The starting design is a 93-residue minibinder whose two helices lie across the strands and neighbouring loops of its target, a DUF2190 family protein from Nocardioides. Every structure and binding effect described here is predicted by computation, not measured.

Target sequence: MADYLPKYFRGPKPNITVGAGGITGGKLLEHDGTVTAAGSKTVIGVAGHDQVAGKAVTYFPLPGNVHRLMAGTGGVTAGDLVKADAAGNVVTATSGTDAAEAIIGTALTTATATNVAEILGK

Starting design: SRARRIRRLRRRIRGARAEIRAANRVVTRTVNELDDLEKALARAEKKGKHSARARRLRRQIRRVQRRIDNQFDAVGVLQNNLDNLQRALRAAQ

A model of the two together, with the target as the first chain:
Amino acid sequence: MADYLPKYFRGPKPNITVGAGGITGGKLLEHDGTVTAAGSKTVIGVAGHDQVAGKAVTYFPLPGNVHRLMAGTGGVTAGDLVKADAAGNVVTATSGTDAAEAIIGTALTTATATNVAEILGK
Amino acid sequence: SRARRIRRLRRRIRGARAEIRAANRVVTRTVNELDDLEKALARAEKKGKHSARARRLRRQIRRVQRRIDNQFDAVGVLQNNLDNLQRALRAAQ
């Protein structure tokens, strides 16, 4: 919650209309402006602020940045490949088990569940 | 004492978080303004892509986009302060 801006926040900041359920700053977004489904293959980036459904949110695209994302259940370990969970957080992904399209980055730091990890976006 | 230092750091962390929430609400309001302008531009373009109104709206949109960038810079400064406080709290514990 506290640390959700990416480390390089001057890069591209496109907008998308928020889908059903609204969005909280720092959570991963689907292509349709909703919070991610678990293992999503269509993650577009990280919401830059809170917004209600039907209104625009500015988001930070995944590539080219180090994002501050909350770790979901099981946490993440530095060096892990990560994927989205159903709350817009990151969890460990396994190459060969998880689809390549679901891998959204690499953890640069270790975080237990509910703590923030630094994720190099893919 | 160590206990007093930890209590003071926790108080400052709560304040820093409140500042970030307030700054983030400003971003939301400014993004709402941008969205309204984008919708107004779409309507104006149906009547003439190169009309004076469309050109004025494009200038307004660029100005609001710059405000949003500046507002994210301000949130970044507040995030850095919170990071510093959190490091200090971990060191005191």

On binder helix 1, Asn24, Val27, Thr28 and Val31 gather around target His49, Asn32 hydrogen-bonds to target Gln51, and Asp35 rests on target Ala56. On helix 2, Phe72 sits among target Lys13, Gly48, Thr58 and Phe60, while binder Asp69 and Asp83 form salt bridges with target Lys13 and Arg68, respectively. Each step mutates the running best, initially this design, and only improvements are carried forward.

Step 1 changes asparagine 24 to serine and aspartate 35 to isoleucine, and predicted affinity decreases sharply. The original residues touch target His49 and Ala56, and the asparagine also hydrogen-bonds to the backbone of target Asp50. Serine may be too short for that, but the variant has no reliable placement to check.

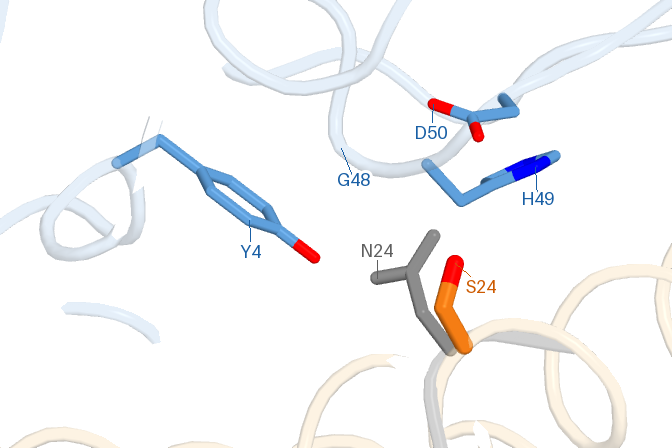
Asparagine 24 to serine, overlaid on the earlier pose near target His49 and Asp50, with the old side chain gray, the new one orange and target residues blue. Each close-up shows one of several predicted models, with close polar atoms joined by dashes; the text counts only contacts that most of the models share.

With arginine 17 to asparagine, leucine 34 to methionine and leucine 82 to glutamine, the step 2 design is less likely to bind, by the model. Position 34 loses a faint contact with target Asn15, and the others have no lasting contact either way, so the interface explains little.

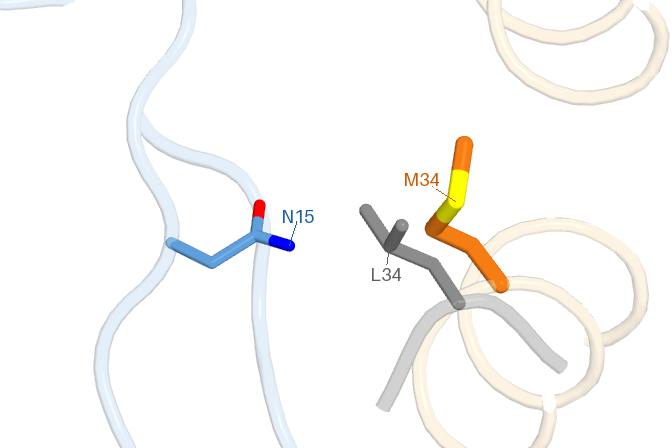
Leucine 34 to methionine, beside target Asn15.

Step 3, arginine 17 to tyrosine with aspartate 35 to tyrosine, is predicted to be strongly deleterious. Position 17 stays off the target, and Tyr35 meets target Ala56 as the aspartate does. A small, charged group may suit this strand better, though the contacts do not show why.

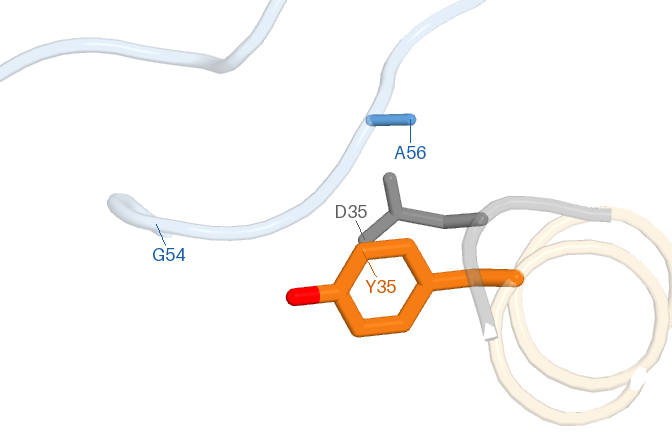
Aspartate 35 to tyrosine, beside target Gly54 and Ala56.

Step 4 combines asparagine 24 to aspartate, asparagine 32 to lysine, leucine 34 to isoleucine and glutamine 79 to arginine. Predicted affinity falls steeply, and no convincing complex forms. Lysine may break the hydrogen bond to target Gln51, and the new arginine could be repelled by target Arg68, which the glutamine grazes.

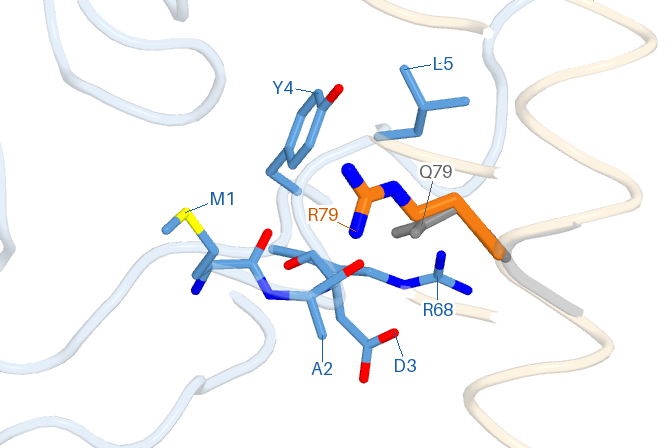
Glutamine 79 to arginine, overlaid on the earlier pose near target Leu5 and Arg68.

Step 5 combines arginine 21 to valine, phenylalanine 72 to tyrosine and leucine 82 to phenylalanine. Predicted affinity increases, and this becomes the running best. Of the three, only position 72 steadily touches the target, keeping target Lys13, Thr58 and Phe60 but leaving Gly48. The binder also shifts: its Val27 and Thr28 loosen their hold on the target's His49 loop, while its Leu34 settles on target Asn15 and its Asp35 gains target Lys55 and a hydrogen bond to the Ala56 backbone. This reseating may be the benefit, but no single mutation can be credited.

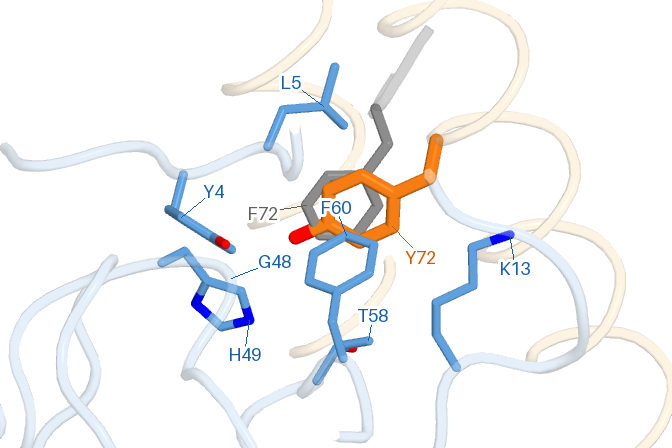
Phenylalanine 72 to tyrosine, among target Lys13, Gly48, Thr58 and Phe60.

In step 6, valine 31 to tyrosine, leucine 34 to lysine and tyrosine 72 to phenylalanine make binding far less likely, by the model, which cannot place the variant with confidence. Binder Val31 fits against target His49, Ala56 and Val57, where a tyrosine plausibly lacks room, although the other mutations also alter contact residues.

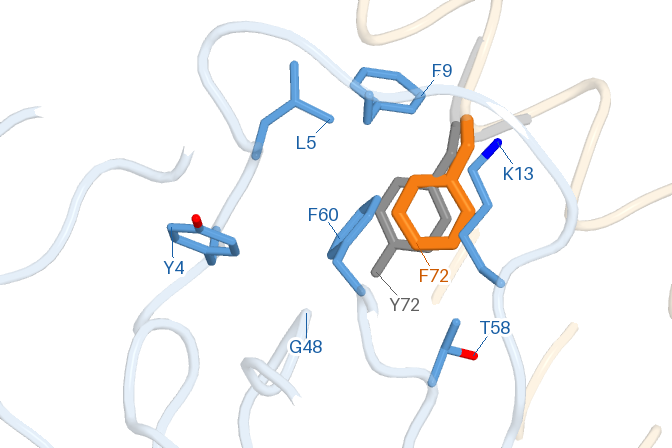
Tyrosine 72 to phenylalanine, overlaid on the earlier pose near target Lys13, Thr58 and Phe60.

Step 7 takes lysine 39 to tyrosine, aspartate 69 to glutamine, aspartate 73 to glutamate and glutamine 79 to arginine, with a large decrease in predicted affinity. Binder Gln69 and Glu73 preserve the bonds to target Lys13. Likelier costs are that Tyr39 loses the hydrogen bond to the backbone of target Gly54, and that Arg79 puts positive charge beside target Arg68.

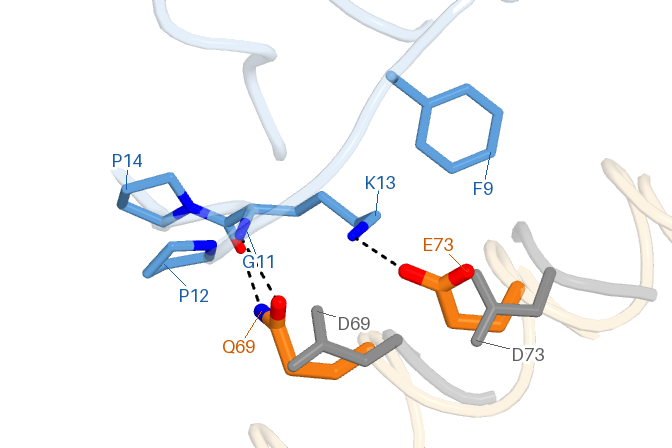
Aspartate 69 to glutamine and aspartate 73 to glutamate, near target Pro12 and Lys13.

Step 8, threonine 28 to valine with glutamine 65 to glutamate, is predicted to be beneficial, and both mutations are kept. Where threonine only brushes target His49, valine lies against it, suggesting that a methyl suits the ring better than a hydroxyl that no longer bonds to it. Position 65 still skims target Asn15, and its share is unresolved.

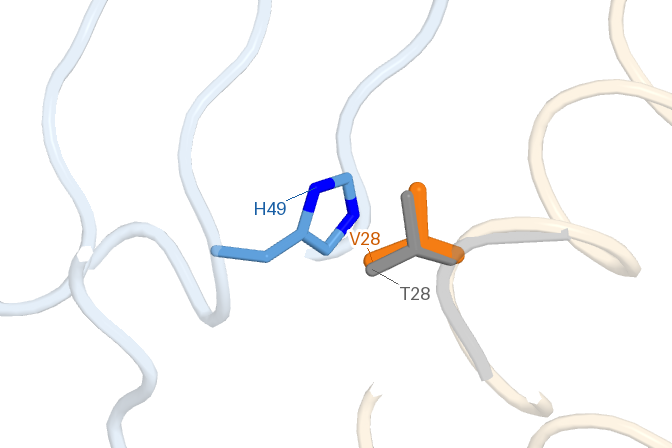
Threonine 28 to valine, beside target His49.

Step 9 brings asparagine 24 to glutamine, asparagine 32 to leucine, aspartate 35 to alanine and glutamate 38 to glutamine. Predicted affinity drops heavily, and the placement becomes uncertain. Leucine and alanine side chains cannot make the hydrogen bonds to target Gln51 and the Ala56 backbone, which probably help position helix 1.

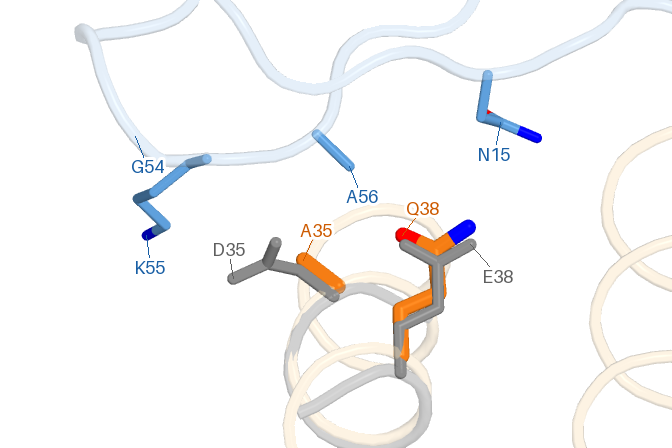
Glutamate 38 to glutamine and aspartate 35 to alanine, overlaid on the earlier pose near target Lys55 and Ala56.

Leucine 34 to asparagine and tyrosine 72 to aspartate, in step 10, are predicted to be severely deleterious and leave no dependable pose. The leucine covers target Asn15, and the ring now spans target Leu5, Lys13, Thr58 and Phe60. Short polar groups presumably cannot replace that packing.

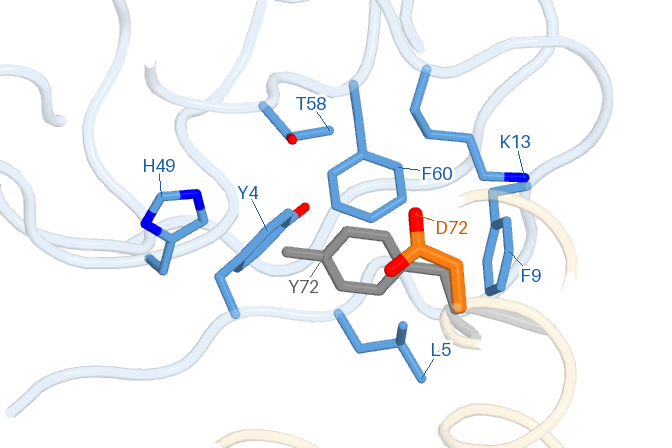
Tyrosine 72 to aspartate, overlaid on the earlier pose near target Leu5, Lys13, Thr58 and Phe60.

Step 11 changes glutamate 38 to lysine, lysine 39 to alanine, aspartate 69 to glutamate and glycine 76 to glutamate. The design is much less likely to bind, by the model. Binder Lys38 gains a hydrogen bond to target Asn15, Glu69 a salt bridge to target Lys13, and Glu76 a contact with target Phe9. However, helix 1 loses its hydrogen bonds to target Gly54 and Gln51 and its contact with Val57, which may outweigh those gains.

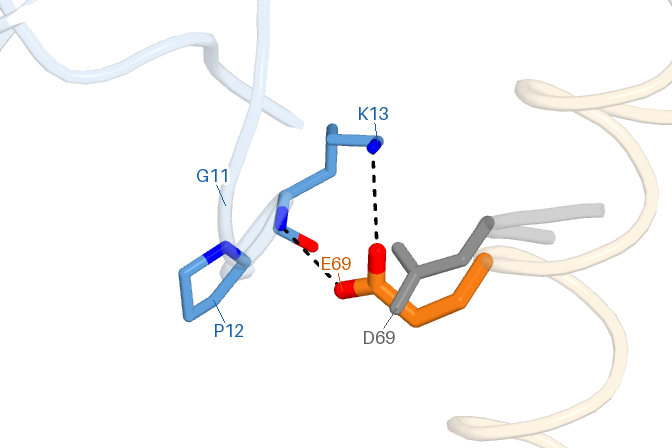
Aspartate 69 to glutamate, beside target Pro12 and Lys13.

After valine 28 to glutamine, leucine 34 to tyrosine and glutamine 79 to phenylalanine in step 12, predicted affinity is far lower. The larger side chains add contacts with target Asp50, Ala56, Tyr4 and Arg68. Meanwhile binder Asp69 trades target Pro12 and the Lys13 backbone for a salt bridge, and binder Asp73 loses its own. The added bulk may disturb the seating of helix 2.

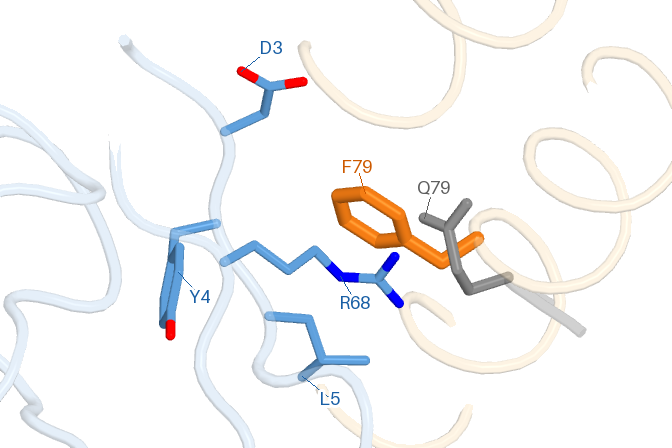
Glutamine 79 to phenylalanine, near target Tyr4, Leu5 and Arg68.

Step 13 introduces aspartate 35 to leucine, aspartate 69 to methionine and glycine 76 to methionine. The set is predicted to be highly deleterious, with no trustworthy bound arrangement. The aspartates hydrogen-bond to the target backbone at Ala56 and Lys13, and hydrophobic replacements would probably leave those groups unpaired.

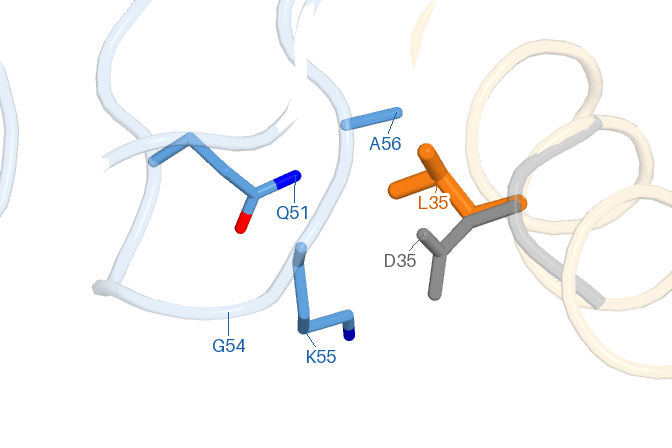
Aspartate 35 to leucine, overlaid on the earlier pose near target Lys55 and Ala56.

In step 14, asparagine 24 to alanine and glutamine 79 to phenylalanine greatly decrease predicted affinity. The binder docks differently, these positions leaving target Asp3 and Leu5 for target Leu120, Gly105 and Lys122. The new contacts do not explain why the earlier pose is abandoned.

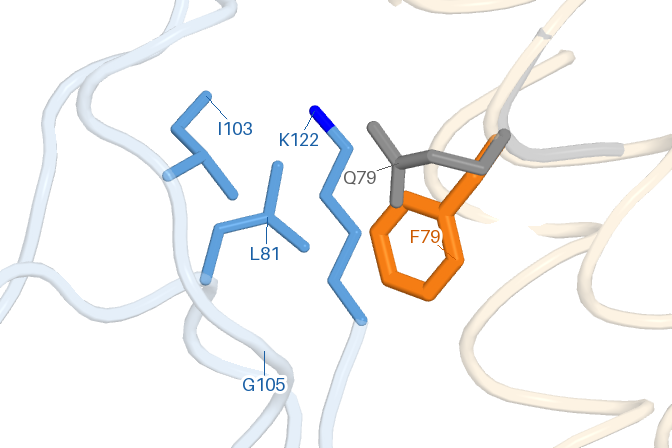
Glutamine 79 to phenylalanine, with the old binder overlaid on the new pose near target Gly105 and Lys122.

Step 15 takes valine 21 to arginine, asparagine 24 to lysine, glutamate 65 to glutamine and tyrosine 72 to phenylalanine. By the model, binding becomes much less likely. Binder Lys24 still meets target Asp3, but the ring at 72 exchanges target Leu5 for Gly48, and contacts with target Val57 and Pro12 lapse. Three mutations restore starting residues and may undo earlier gains, though the lysine could also contribute.

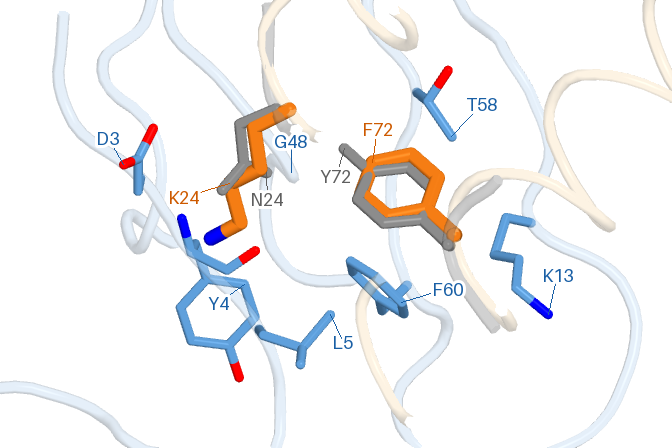
Tyrosine 72 to phenylalanine and asparagine 24 to lysine, near target Asp3, Leu5, Gly48 and Phe60.

Step 16, valine 75 to isoleucine with glycine 76 to leucine, is predicted to be roughly neutral and is not kept. Both new side chains lie on target Leu5, and binder Leu76 and Tyr72 now reach target Phe9. This patch apparently tolerates more hydrophobic bulk without rewarding it.

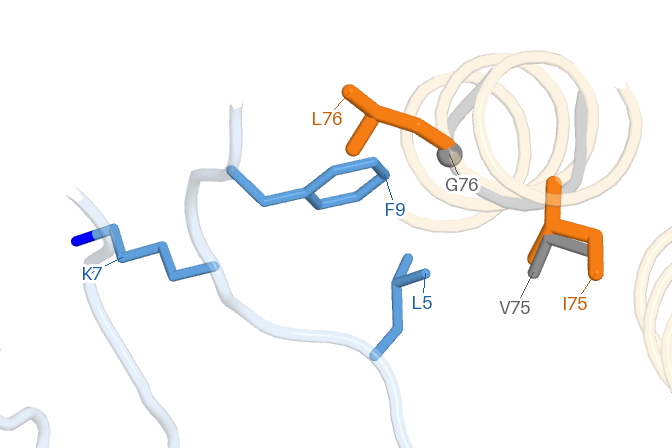
Glycine 76 to leucine and valine 75 to isoleucine, near target Leu5 and Phe9.

Step 17 changes arginine 12 to lysine, aspartate 69 to glutamate, alanine 74 to phenylalanine and phenylalanine 82 to leucine. The design is more likely to bind, by the model, and becomes the running best. Binder Glu69 keeps the contacts with target Pro12 and Lys13, including the backbone hydrogen bond, and adds a salt bridge to that lysine, while the other three positions make no stable target contact. Its longer reach is a plausible cause, but the mutation is not isolated and does not rescue step 11.

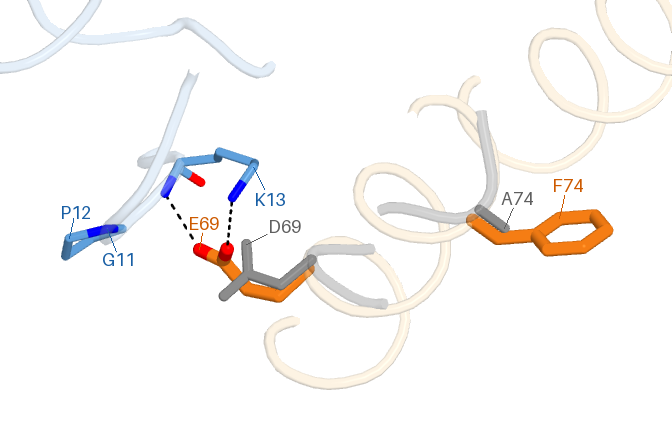
Aspartate 69 to glutamate and alanine 74 to phenylalanine, with target Gly11, Pro12 and Lys13.

The overall best design, built through steps 5, 8 and 17, is: SRARRIRRLRRKIRGARAEIVAANRVVVRTVNELDDLEKALARAEKKGKHSARARRLRRQIRRVERRIENQYDFVGVLQNNLDNLQRALRAAQ

It has a confidently modelled interface and is predicted to be far more likely to bind than the start.

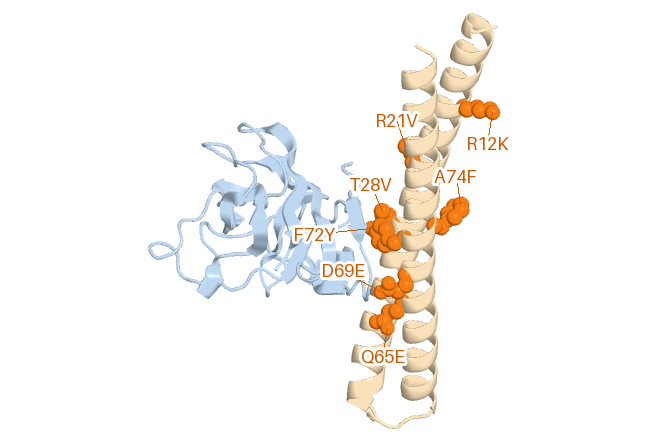
The whole final complex, with the target pale blue, the binder pale orange and side chains that differ from the start as orange spheres.

On helix 1, the predictions favor compact hydrophobic residues: Val28 and Val31 against target His49, and Leu34 against target Asn15. Beside them they favor polar partners, Asn32 for target Gln51, and Asp35 and Lys39 for the target backbone at Ala56 and Gly54. Binder Asn24, against target Asp3, also belongs to every running best. On helix 2, they favor an aromatic ring at 72, tyrosine in the best designs, across target Leu5, Lys13, Thr58 and Phe60, with acids at 69 and 73 for target Lys13, and binder Val75 and Gln79 on target Leu5.

Because mutations always come in groups, these preferences are inferences. The predictions argue against large aromatics at binder positions 31, 34, 35 and 79, positive charge facing target Arg68, and extra packing bought at the cost of hydrogen bonds to the target backbone.